# Fitting a nanobody to an archaeal dihydroneopterin aldolase

This site on an archaeal dihydroneopterin aldolase posed a problem of mixed chemistry. Nonpolar side chains on its helices lay beside polar groups and exposed backbone, so a nanobody had to cover the greasy patches without stranding hydrogen-bond partners. All structures and binding outcomes here were computed by a predictive model, and none was measured.

Target sequence: MDIEDRYFKNISSRERVIFEGAITMGALFHQFVGTPVNSENAETLEKSIKEAMELQPCIEEVEVKIDRKMLEEAKSKFNYVSLNGDMLDIRVVSKYADKKAVLRMEYIEELKYPLMYVEDINE

Starting nanobody: QLQLVESGGGLVQAGGSLRLSCTASGSTGNMGWFRQGPGKEREFVAYIFLAIGLTYYADSVKGRFTISRDNAKNTLYLQMNSLKSEDTAVYYCAANTFYPIGEHVWGKGTRVTVSS

Predicted starting complex, target first:
């Protein structure tokens, strides 16, 4: 059975690359938000997230940065804080056929919100 | 309602080993071990991302402790080797939930005492 023919015929390669990037971004957010993090393990976590998510279908590149300043300011009575969206700066590059999409997640100060959006779509 | 039950705690000599277990009553998100020593704040020990098998550790236990999971038994483990008096604490199992996102469900804890 060809899954592409059965479930994806009604969308273009452009639509498909956006879809795959978006569900990967959402999965990354839900998988890793709440993870215990501190300044000692943040770099290891960034690298681990990148490597794990780059193994996903249609994902060419993932870059993750955890804001160290926010991490220090969020100090709790524990030796860690729970990772949240405000601390994350994420870039996902998805590829399907000859299409690429760049998806971003970043904290927008004007909005007080970690915004997810499609930054660019190229061939 | 998700329940987490820890076991395996006890008294052990410094340099010794102990294996903690945590059995979950249902499906969980990612899981970890935390501990609280006498007069101290609760601290992170080890964490595992179940879907991808990624593990990571607090620096104080790296190389000595190993987190793992038996999916068939729905059980999380913490293998603790080369134990030190500083490892004396109540050890808690925690599981991340999808609802609310970022929250953990906690077990009641199991006590580990490391004597010299």

Numbering ran sequentially along each chain, without an antibody scheme. All mutations were in the binder, in or near its loops CDR1, CDR2 and CDR3. Each round began from the best design so far and was compared with it.

## Round 1: Phe49 to Arg, Asn96 to Arg

Phe49, at the start of CDR2, lay against target Gln31, Phe32 and Thr35, while Asn96 in CDR3 hydrogen-bonded to the backbone of target Val33. The two arginines were computed to be strongly unfavorable and were dropped. No reliable binding position emerged, possibly because burying their charges cost too much.

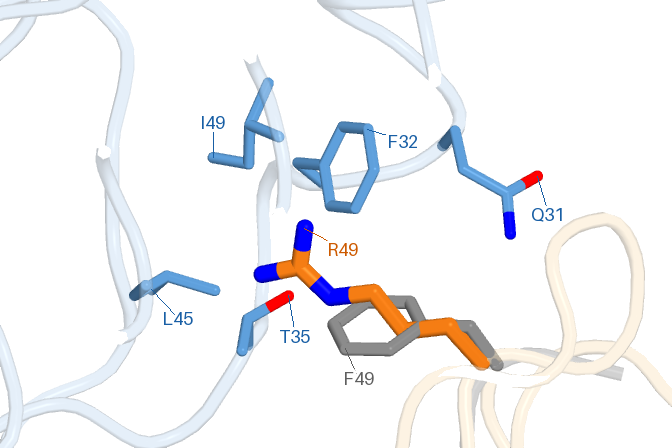
Phe49 to Arg, overlaid on the earlier pose near target Gln31, Phe32 and Thr35, with the old side chain gray, the new orange and target residues blue. In every panel, a dashed line is a polar contact in that particular model; only those that persist from model to model count as bonds in the text.

## Round 2: Phe49 to Leu, Leu54 to Ile

Phe49 again began against target Gln31, Phe32 and Thr35, and Leu54 in CDR2 met target Ser48. Computed binding went up, and both mutations were kept. Leu49 retained only target Phe32, and Ile54 just grazed target Ser48. Leucine may have fitted more easily than the ring, though the contacts alone did not explain the gain.

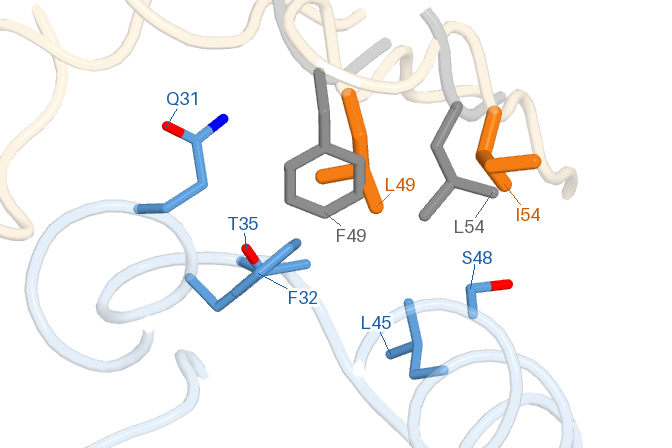
Phe49 to Leu and Leu54 to Ile, with target Phe32, Thr35 and Ser48.

## Round 3: Leu49 to Phe, His104 to Tyr

Leu49 rested on target Phe32, and His104 in CDR3 brushed target Gly34. The pair was predicted to weaken binding and was discarded. Phe49 added target Thr35 and Leu45, and Tyr104 hydrogen-bonded to the target's Gly34 backbone. However, binder Asn96 lost its hydrogen bond, suggesting that the larger rings displaced their neighbors.

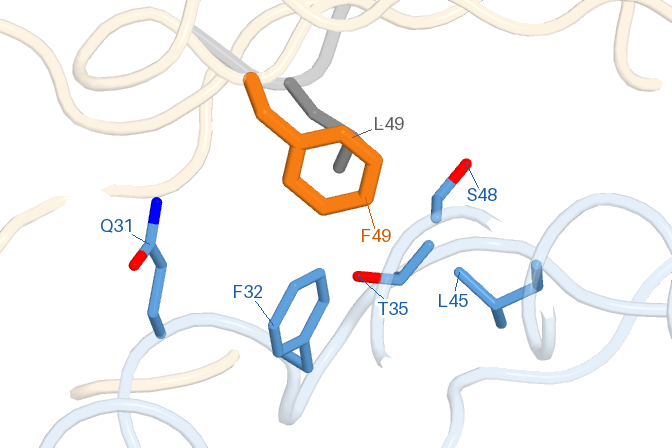
Leu49 to Phe, with target Phe32, Thr35 and Leu45.

## Round 4: Tyr47 to Pro, Leu49 to Thr

Framework residue Tyr47 covered Thr35 and Pro36 on a target strand, and Leu49 touched target Phe32. Computed binding fell sharply, so neither mutation stayed. The nanobody could not be placed with confidence. Proline may have distorted the binder's strand, besides removing a broad packing surface.

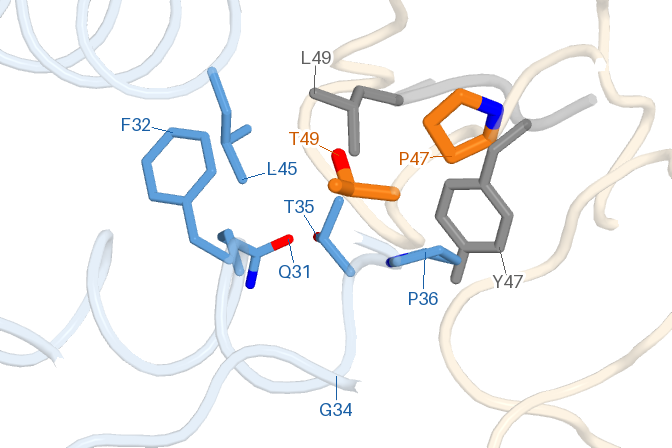
Tyr47 to Pro and Leu49 to Thr, with target Phe32, Thr35 and Pro36.

## Round 5: Tyr47 to Ser, Tyr56 to Lys, Gly102 to Tyr, His104 to Gln

Both original tyrosines contacted target Thr35 and Pro36, while CDR3's Gly102 and His104 skimmed target Gly34. The set was predicted to be very harmful and was rejected. No dependable complex formed in the model. Losing two rings over the target strand was a plausible cause, but the four mutations could not be separated.

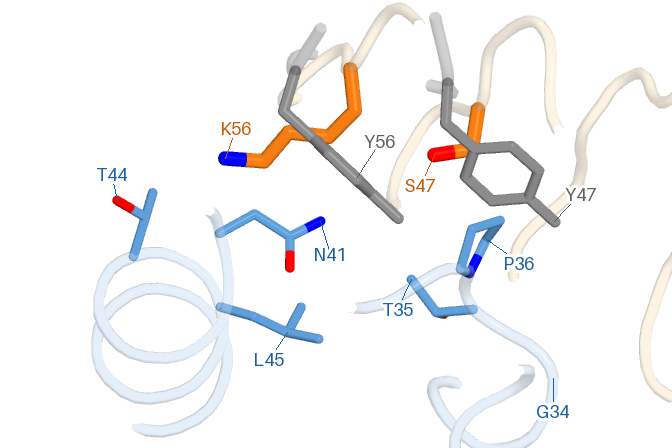
Tyr47 to Ser and Tyr56 to Lys, with target Thr35, Pro36 and Asn41.

## Round 6: Asn30 to Pro, Gly102 to Glu

Asn30 in CDR1 hydrogen-bonded to the backbone of target Gln31, and Gly102 lightly touched target Val33 and Gly34. These mutations were predicted to weaken binding greatly and were abandoned. The binder's placement became uncertain, perhaps because proline could not donate that bond and glutamate crowded the target backbone with a charge.

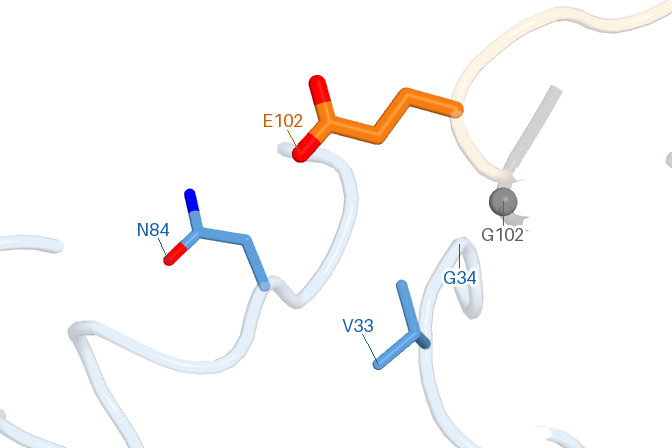
Gly102 to Glu, with target Val33, Gly34 and Asn84.

## Round 7: Ile52 to Leu, Phe98 to Tyr

Ile52 in CDR2 sat against target Phe32, Ser48 and Ala52, and Phe98 in CDR3 grazed target His30. Computed binding was essentially unchanged, and the best design so far stood. Leu52 shifted to target Glu51 and Ala52, and Tyr98 met target Gln31, apparently an even trade.

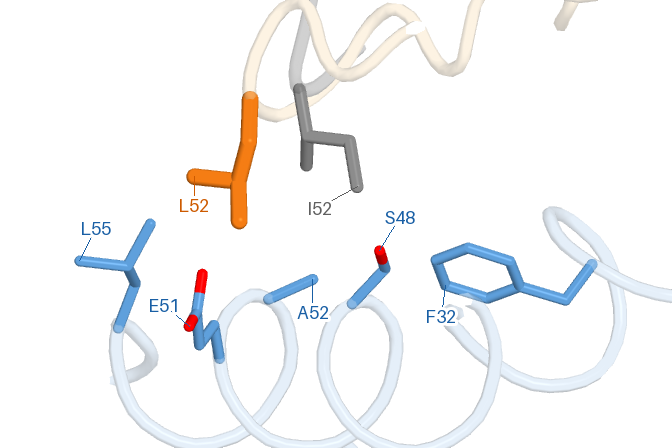
Ile52 to Leu, with target Phe32, Glu51 and Ala52.

## Round 8: Leu49 to Phe, Phe98 to Tyr

Leu49 contacted target Phe32, while Phe98 scarcely reached target His30. This combination was computed to be unfavorable and was set aside. Both new rings touched more of the target, but binder Ile52 lost target Ser48, as it also had in round 3. Bulk at position 49 was the likely shared problem.

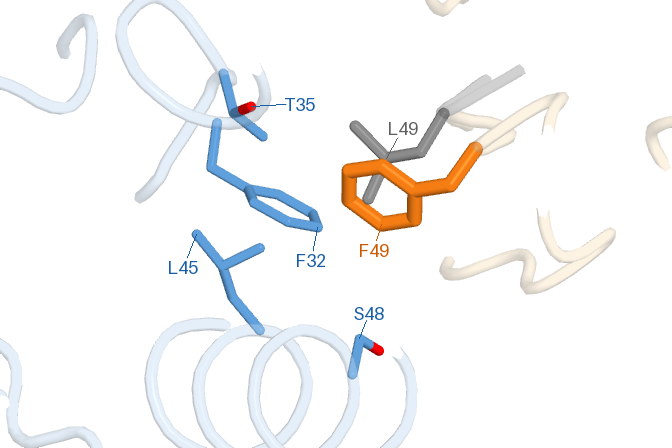
Leu49 to Phe, with target Phe32, Leu45 and Ser48.

## Round 9: Leu49 to Phe, Ile52 to Leu

Leu49 and Ile52 shared target Phe32. Computed binding went down, and neither mutation was retained. Phe49 spread across target Gln31, Phe32, Thr35 and Leu45, and Leu52 reached target Met53. Since Leu52 had belonged to a harmless pair in round 7, phenylalanine seemed the likelier cause.

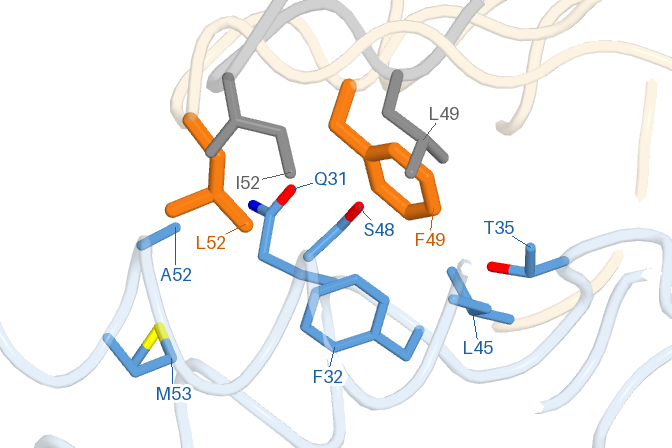
Leu49 to Phe and Ile52 to Leu, with target Phe32, Leu45 and Met53.

## Round 10: Leu49 to Tyr, Ala51 to Ser

Leu49 leaned on target Phe32, and Ala51 in CDR2 brushed target Gln31. The pair was predicted to be harmful and was dropped. Tyr49 hydrogen-bonded to target Thr35, and Ser51 to target Gln31. Those bonds may not have repaid the cost of shedding water and accommodating a ring.

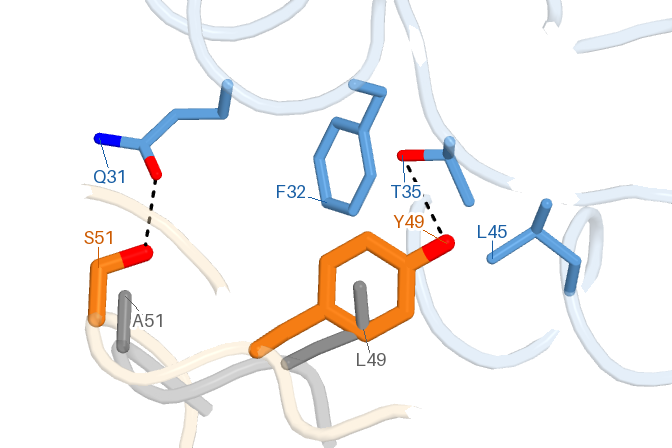
Leu49 to Tyr and Ala51 to Ser, with target Gln31, Phe32 and Thr35.

## Round 11: Ala51 to Gly, Ile52 to Leu

Ala51 made glancing contact with target Gln31, and Ile52 bridged target Phe32, Ser48 and Ala52. The prediction was weaker binding, so both original residues stayed. Gly51 had no stable contact, while Leu52 exchanged target Ser48 for Gln31. Glycine may have loosened the loop.

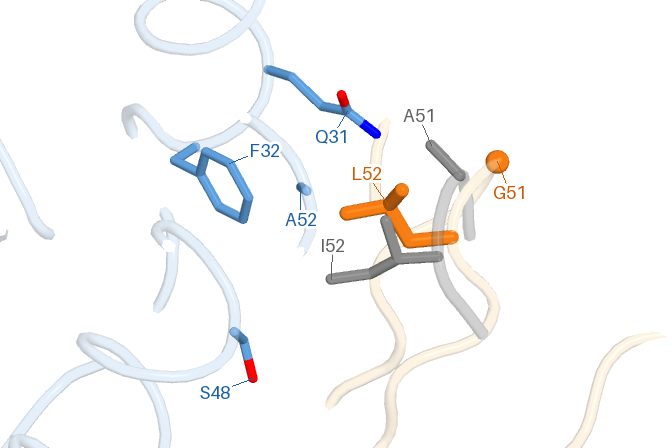
Ala51 to Gly and Ile52 to Leu, with target Gln31, Phe32 and Ala52.

## Round 12: Phe98 to Tyr, His104 to Asn

Phe98 and His104 lightly touched target His30 and Gly34, respectively. The mutations were computed to be unfavorable and were not kept. Tyr98 still only grazed target His30, and Asn104 found no lasting partner, perhaps being too short to reach the strand.

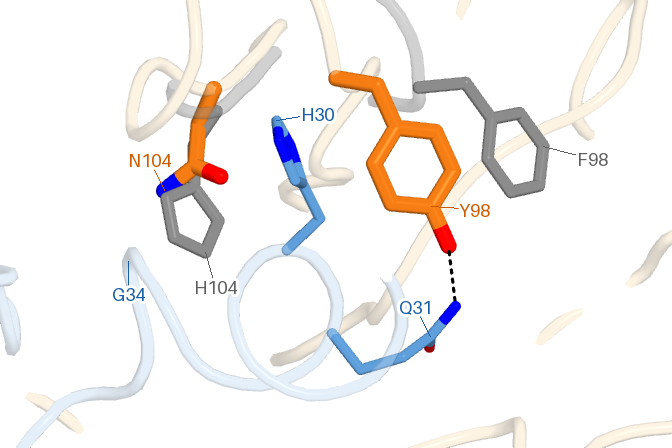
Phe98 to Tyr and His104 to Asn, with target His30, Gln31 and Gly34.

## Round 13: Thr28 to Val, Gly29 to Leu, Ile52 to Val, Tyr56 to Leu

Thr28 and Gly29 in CDR1 had no regular partners, and Ile52 touched target Phe32, Ser48 and Ala52. Tyr56, at the end of CDR2, covered target Thr35, Pro36, Asn41 and Leu45 and hydrogen-bonded to that proline's backbone. The set was predicted to strengthen binding and became the best design so far.

Val28 stayed clear, Leu29 brushed target His30 and Gln31, and Val52 kept target Ala52. Leu56 made only light contacts, without the hydrogen bond. Smaller CDR2 side chains may have let the binder settle, since its Leu49 gained target Thr35 and its Ile54 gained target Ser48, but no single mutation could be credited.

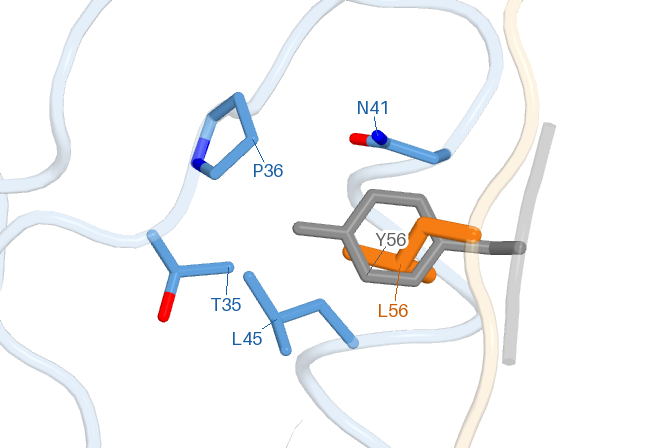
Tyr56 to Leu, with target Thr35, Pro36, Asn41 and Leu45.

## Round 14: Leu50 to Pro, Val52 to Leu, Leu56 to Tyr, Phe98 to Tyr

Leu50 in CDR2 lacked a steady partner, Val52 met target Ala52, Leu56 skimmed the target strand, and Phe98 now rested on target His30. Computed binding declined, and the set was discarded. Tyr56 regained its hydrogen bond and Leu52 met target Gln31, Phe32 and Met53, but Tyr98 loosened from target His30. Pro50, still out of contact, may have strained the loop.

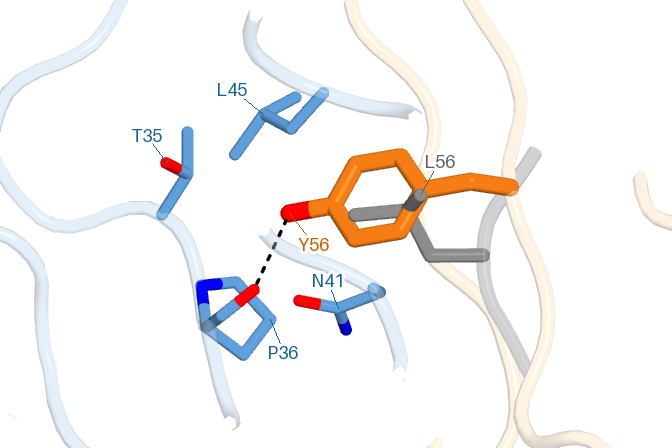
Leu56 to Tyr, with target Pro36, Asn41 and Leu45.

## Round 15: Tyr47 to Ser, Leu56 to Gln

Tyr47 lay over target Thr35 and Pro36, which Leu56 also brushed. The pair was computed to be highly unfavorable and was rejected. No trustworthy pose remained, as in both earlier rounds that replaced Tyr47, suggesting that its ring anchored the interface.

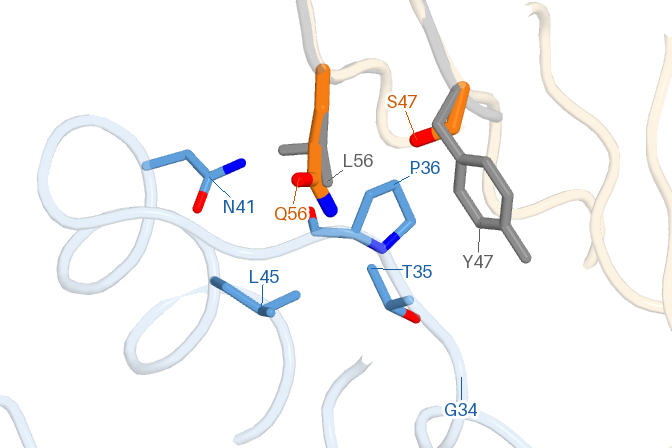
Tyr47 to Ser and Leu56 to Gln, overlaid on the earlier pose near target Thr35 and Pro36.

## Round 16: Asn96 to Gln, Phe98 to Tyr

Asn96 had only grazed target Val33 since round 13, and Phe98 lay against target His30. The mutations were predicted to be harmless but no help, and were not adopted. Gln96 and Tyr98 hydrogen-bonded to target Val33 and His30, respectively. The contacts did not explain why this brought no gain.

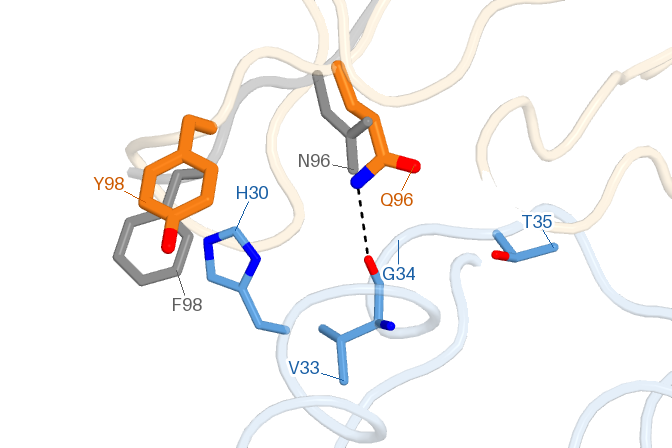
Asn96 to Gln and Phe98 to Tyr, with target His30, Val33 and Gly34.

## Round 17: Asn96 to Gln, Phe98 to Gly

Asn96 again began at the edge of target Val33, with Phe98 on target His30. This pair was predicted to be helpful and was carried forward. Gln96 hydrogen-bonded to the target's Val33 backbone, and the Gly98 backbone bonded to target His30, against which binder Leu29 now packed. Only position 98 differed from round 16, so glycine outperformed tyrosine here, probably by giving the loops room or flexibility.

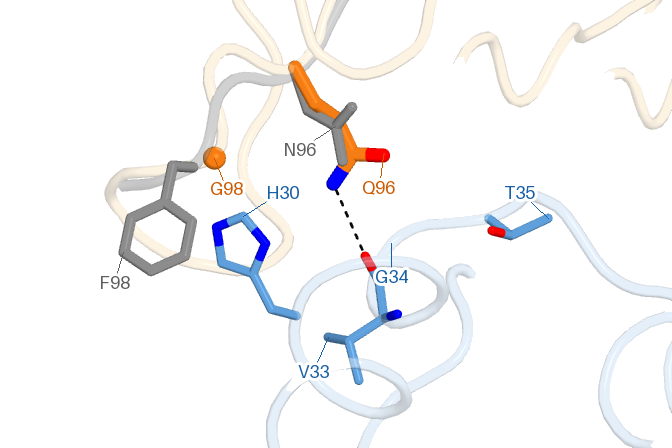
Asn96 to Gln and Phe98 to Gly, with target His30, Val33 and Gly34.

## Round 18: Leu49 to Asn, Ala51 to Trp

Leu49 touched target Phe32, and Ala51 just reached target Gln31. Computed binding dropped, and neither mutation stayed. Asn49 kept the contact and Trp51 spanned target Ala27, Gln31, Met53 and Gln56, but binder Asn30 lost a hydrogen bond to target Gln31. Either a polar amide against a nonpolar ring or crowding by tryptophan could have been responsible.

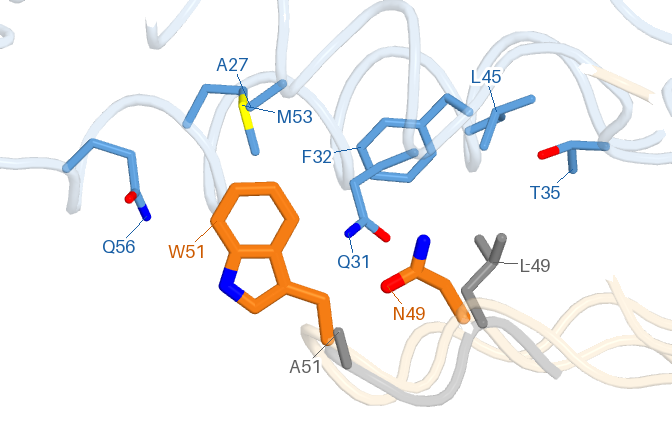
Leu49 to Asn and Ala51 to Trp, with target Gln31, Phe32 and Met53.

## Round 19: Leu49 to Tyr, Gly98 to Tyr

Leu49 sat on target Phe32, and the Gly98 backbone bonded to target His30. The two tyrosines were predicted to weaken binding severely and were discarded. Tyr49 hydrogen-bonded to target Thr35, but Tyr98 lost the backbone bond and binder His104 no longer packed against target Gly34. Together, the rings may have pushed CDR3 out of place.

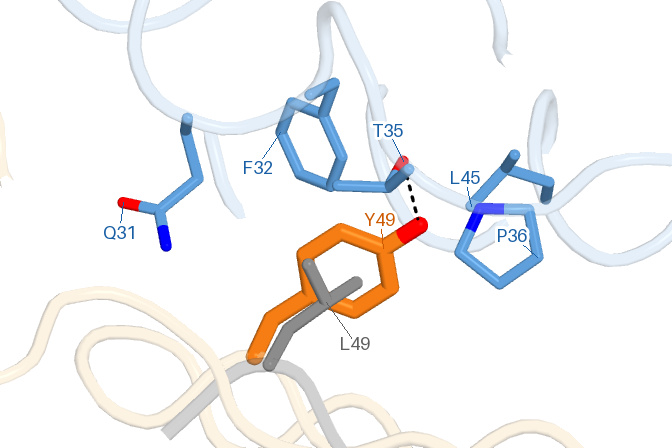
Leu49 to Tyr, with target Gln31, Phe32, Thr35 and Leu45.

## The resulting design and what the target favored

The best design overall came from round 17: QLQLVESGGGLVQAGGSLRLSCTASGSVLNMGWFRQGPGKEREFVAYILLAVGITLYADSVKGRFTISRDNAKNTLYLQMNSLKSEDTAVYYCAAQTGYPIGEHVWGKGTRVTVSS

It carried Val28, Leu29, Leu49, Val52, Ile54, Leu56, Gln96 and Gly98. Its predicted binding was far better than the starting design's, and its interface was modelled with confidence.

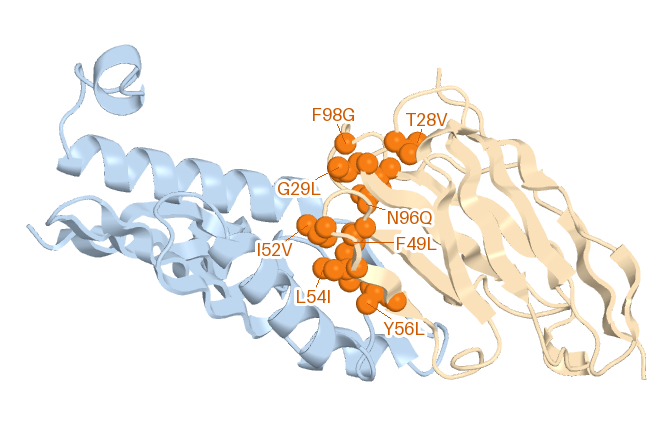
The whole final complex, with the target pale blue, the binder pale orange and side chains differing from the start as orange spheres.

The predictions favored aromatic cover on the target strand and moderate aliphatic side chains on its helices. Binder Tyr47 covered target Thr35 and Pro36, while binder Phe34 and Phe44, never varied, met target Pro36 and Tyr80. Binder Leu49, Val52 and Ile54 gathered around target Phe32, and binder Leu29 and Ile101 lay against target His30.

They also favored hydrogen bonds involving backbone: amide side chains at binder positions 30 and 96 reached the main chain of target Gln31 and Val33, and glycine at 98 offered its own to target His30.

Because mutations always came in groups, the warnings were inferences. The predictions argued against replacing binder Tyr47, putting aromatic or polar residues at 49, and introducing prolines or charges at the interface positions tried. Larger side chains often added contacts while computed binding fell, so fit appeared to matter more than bulk.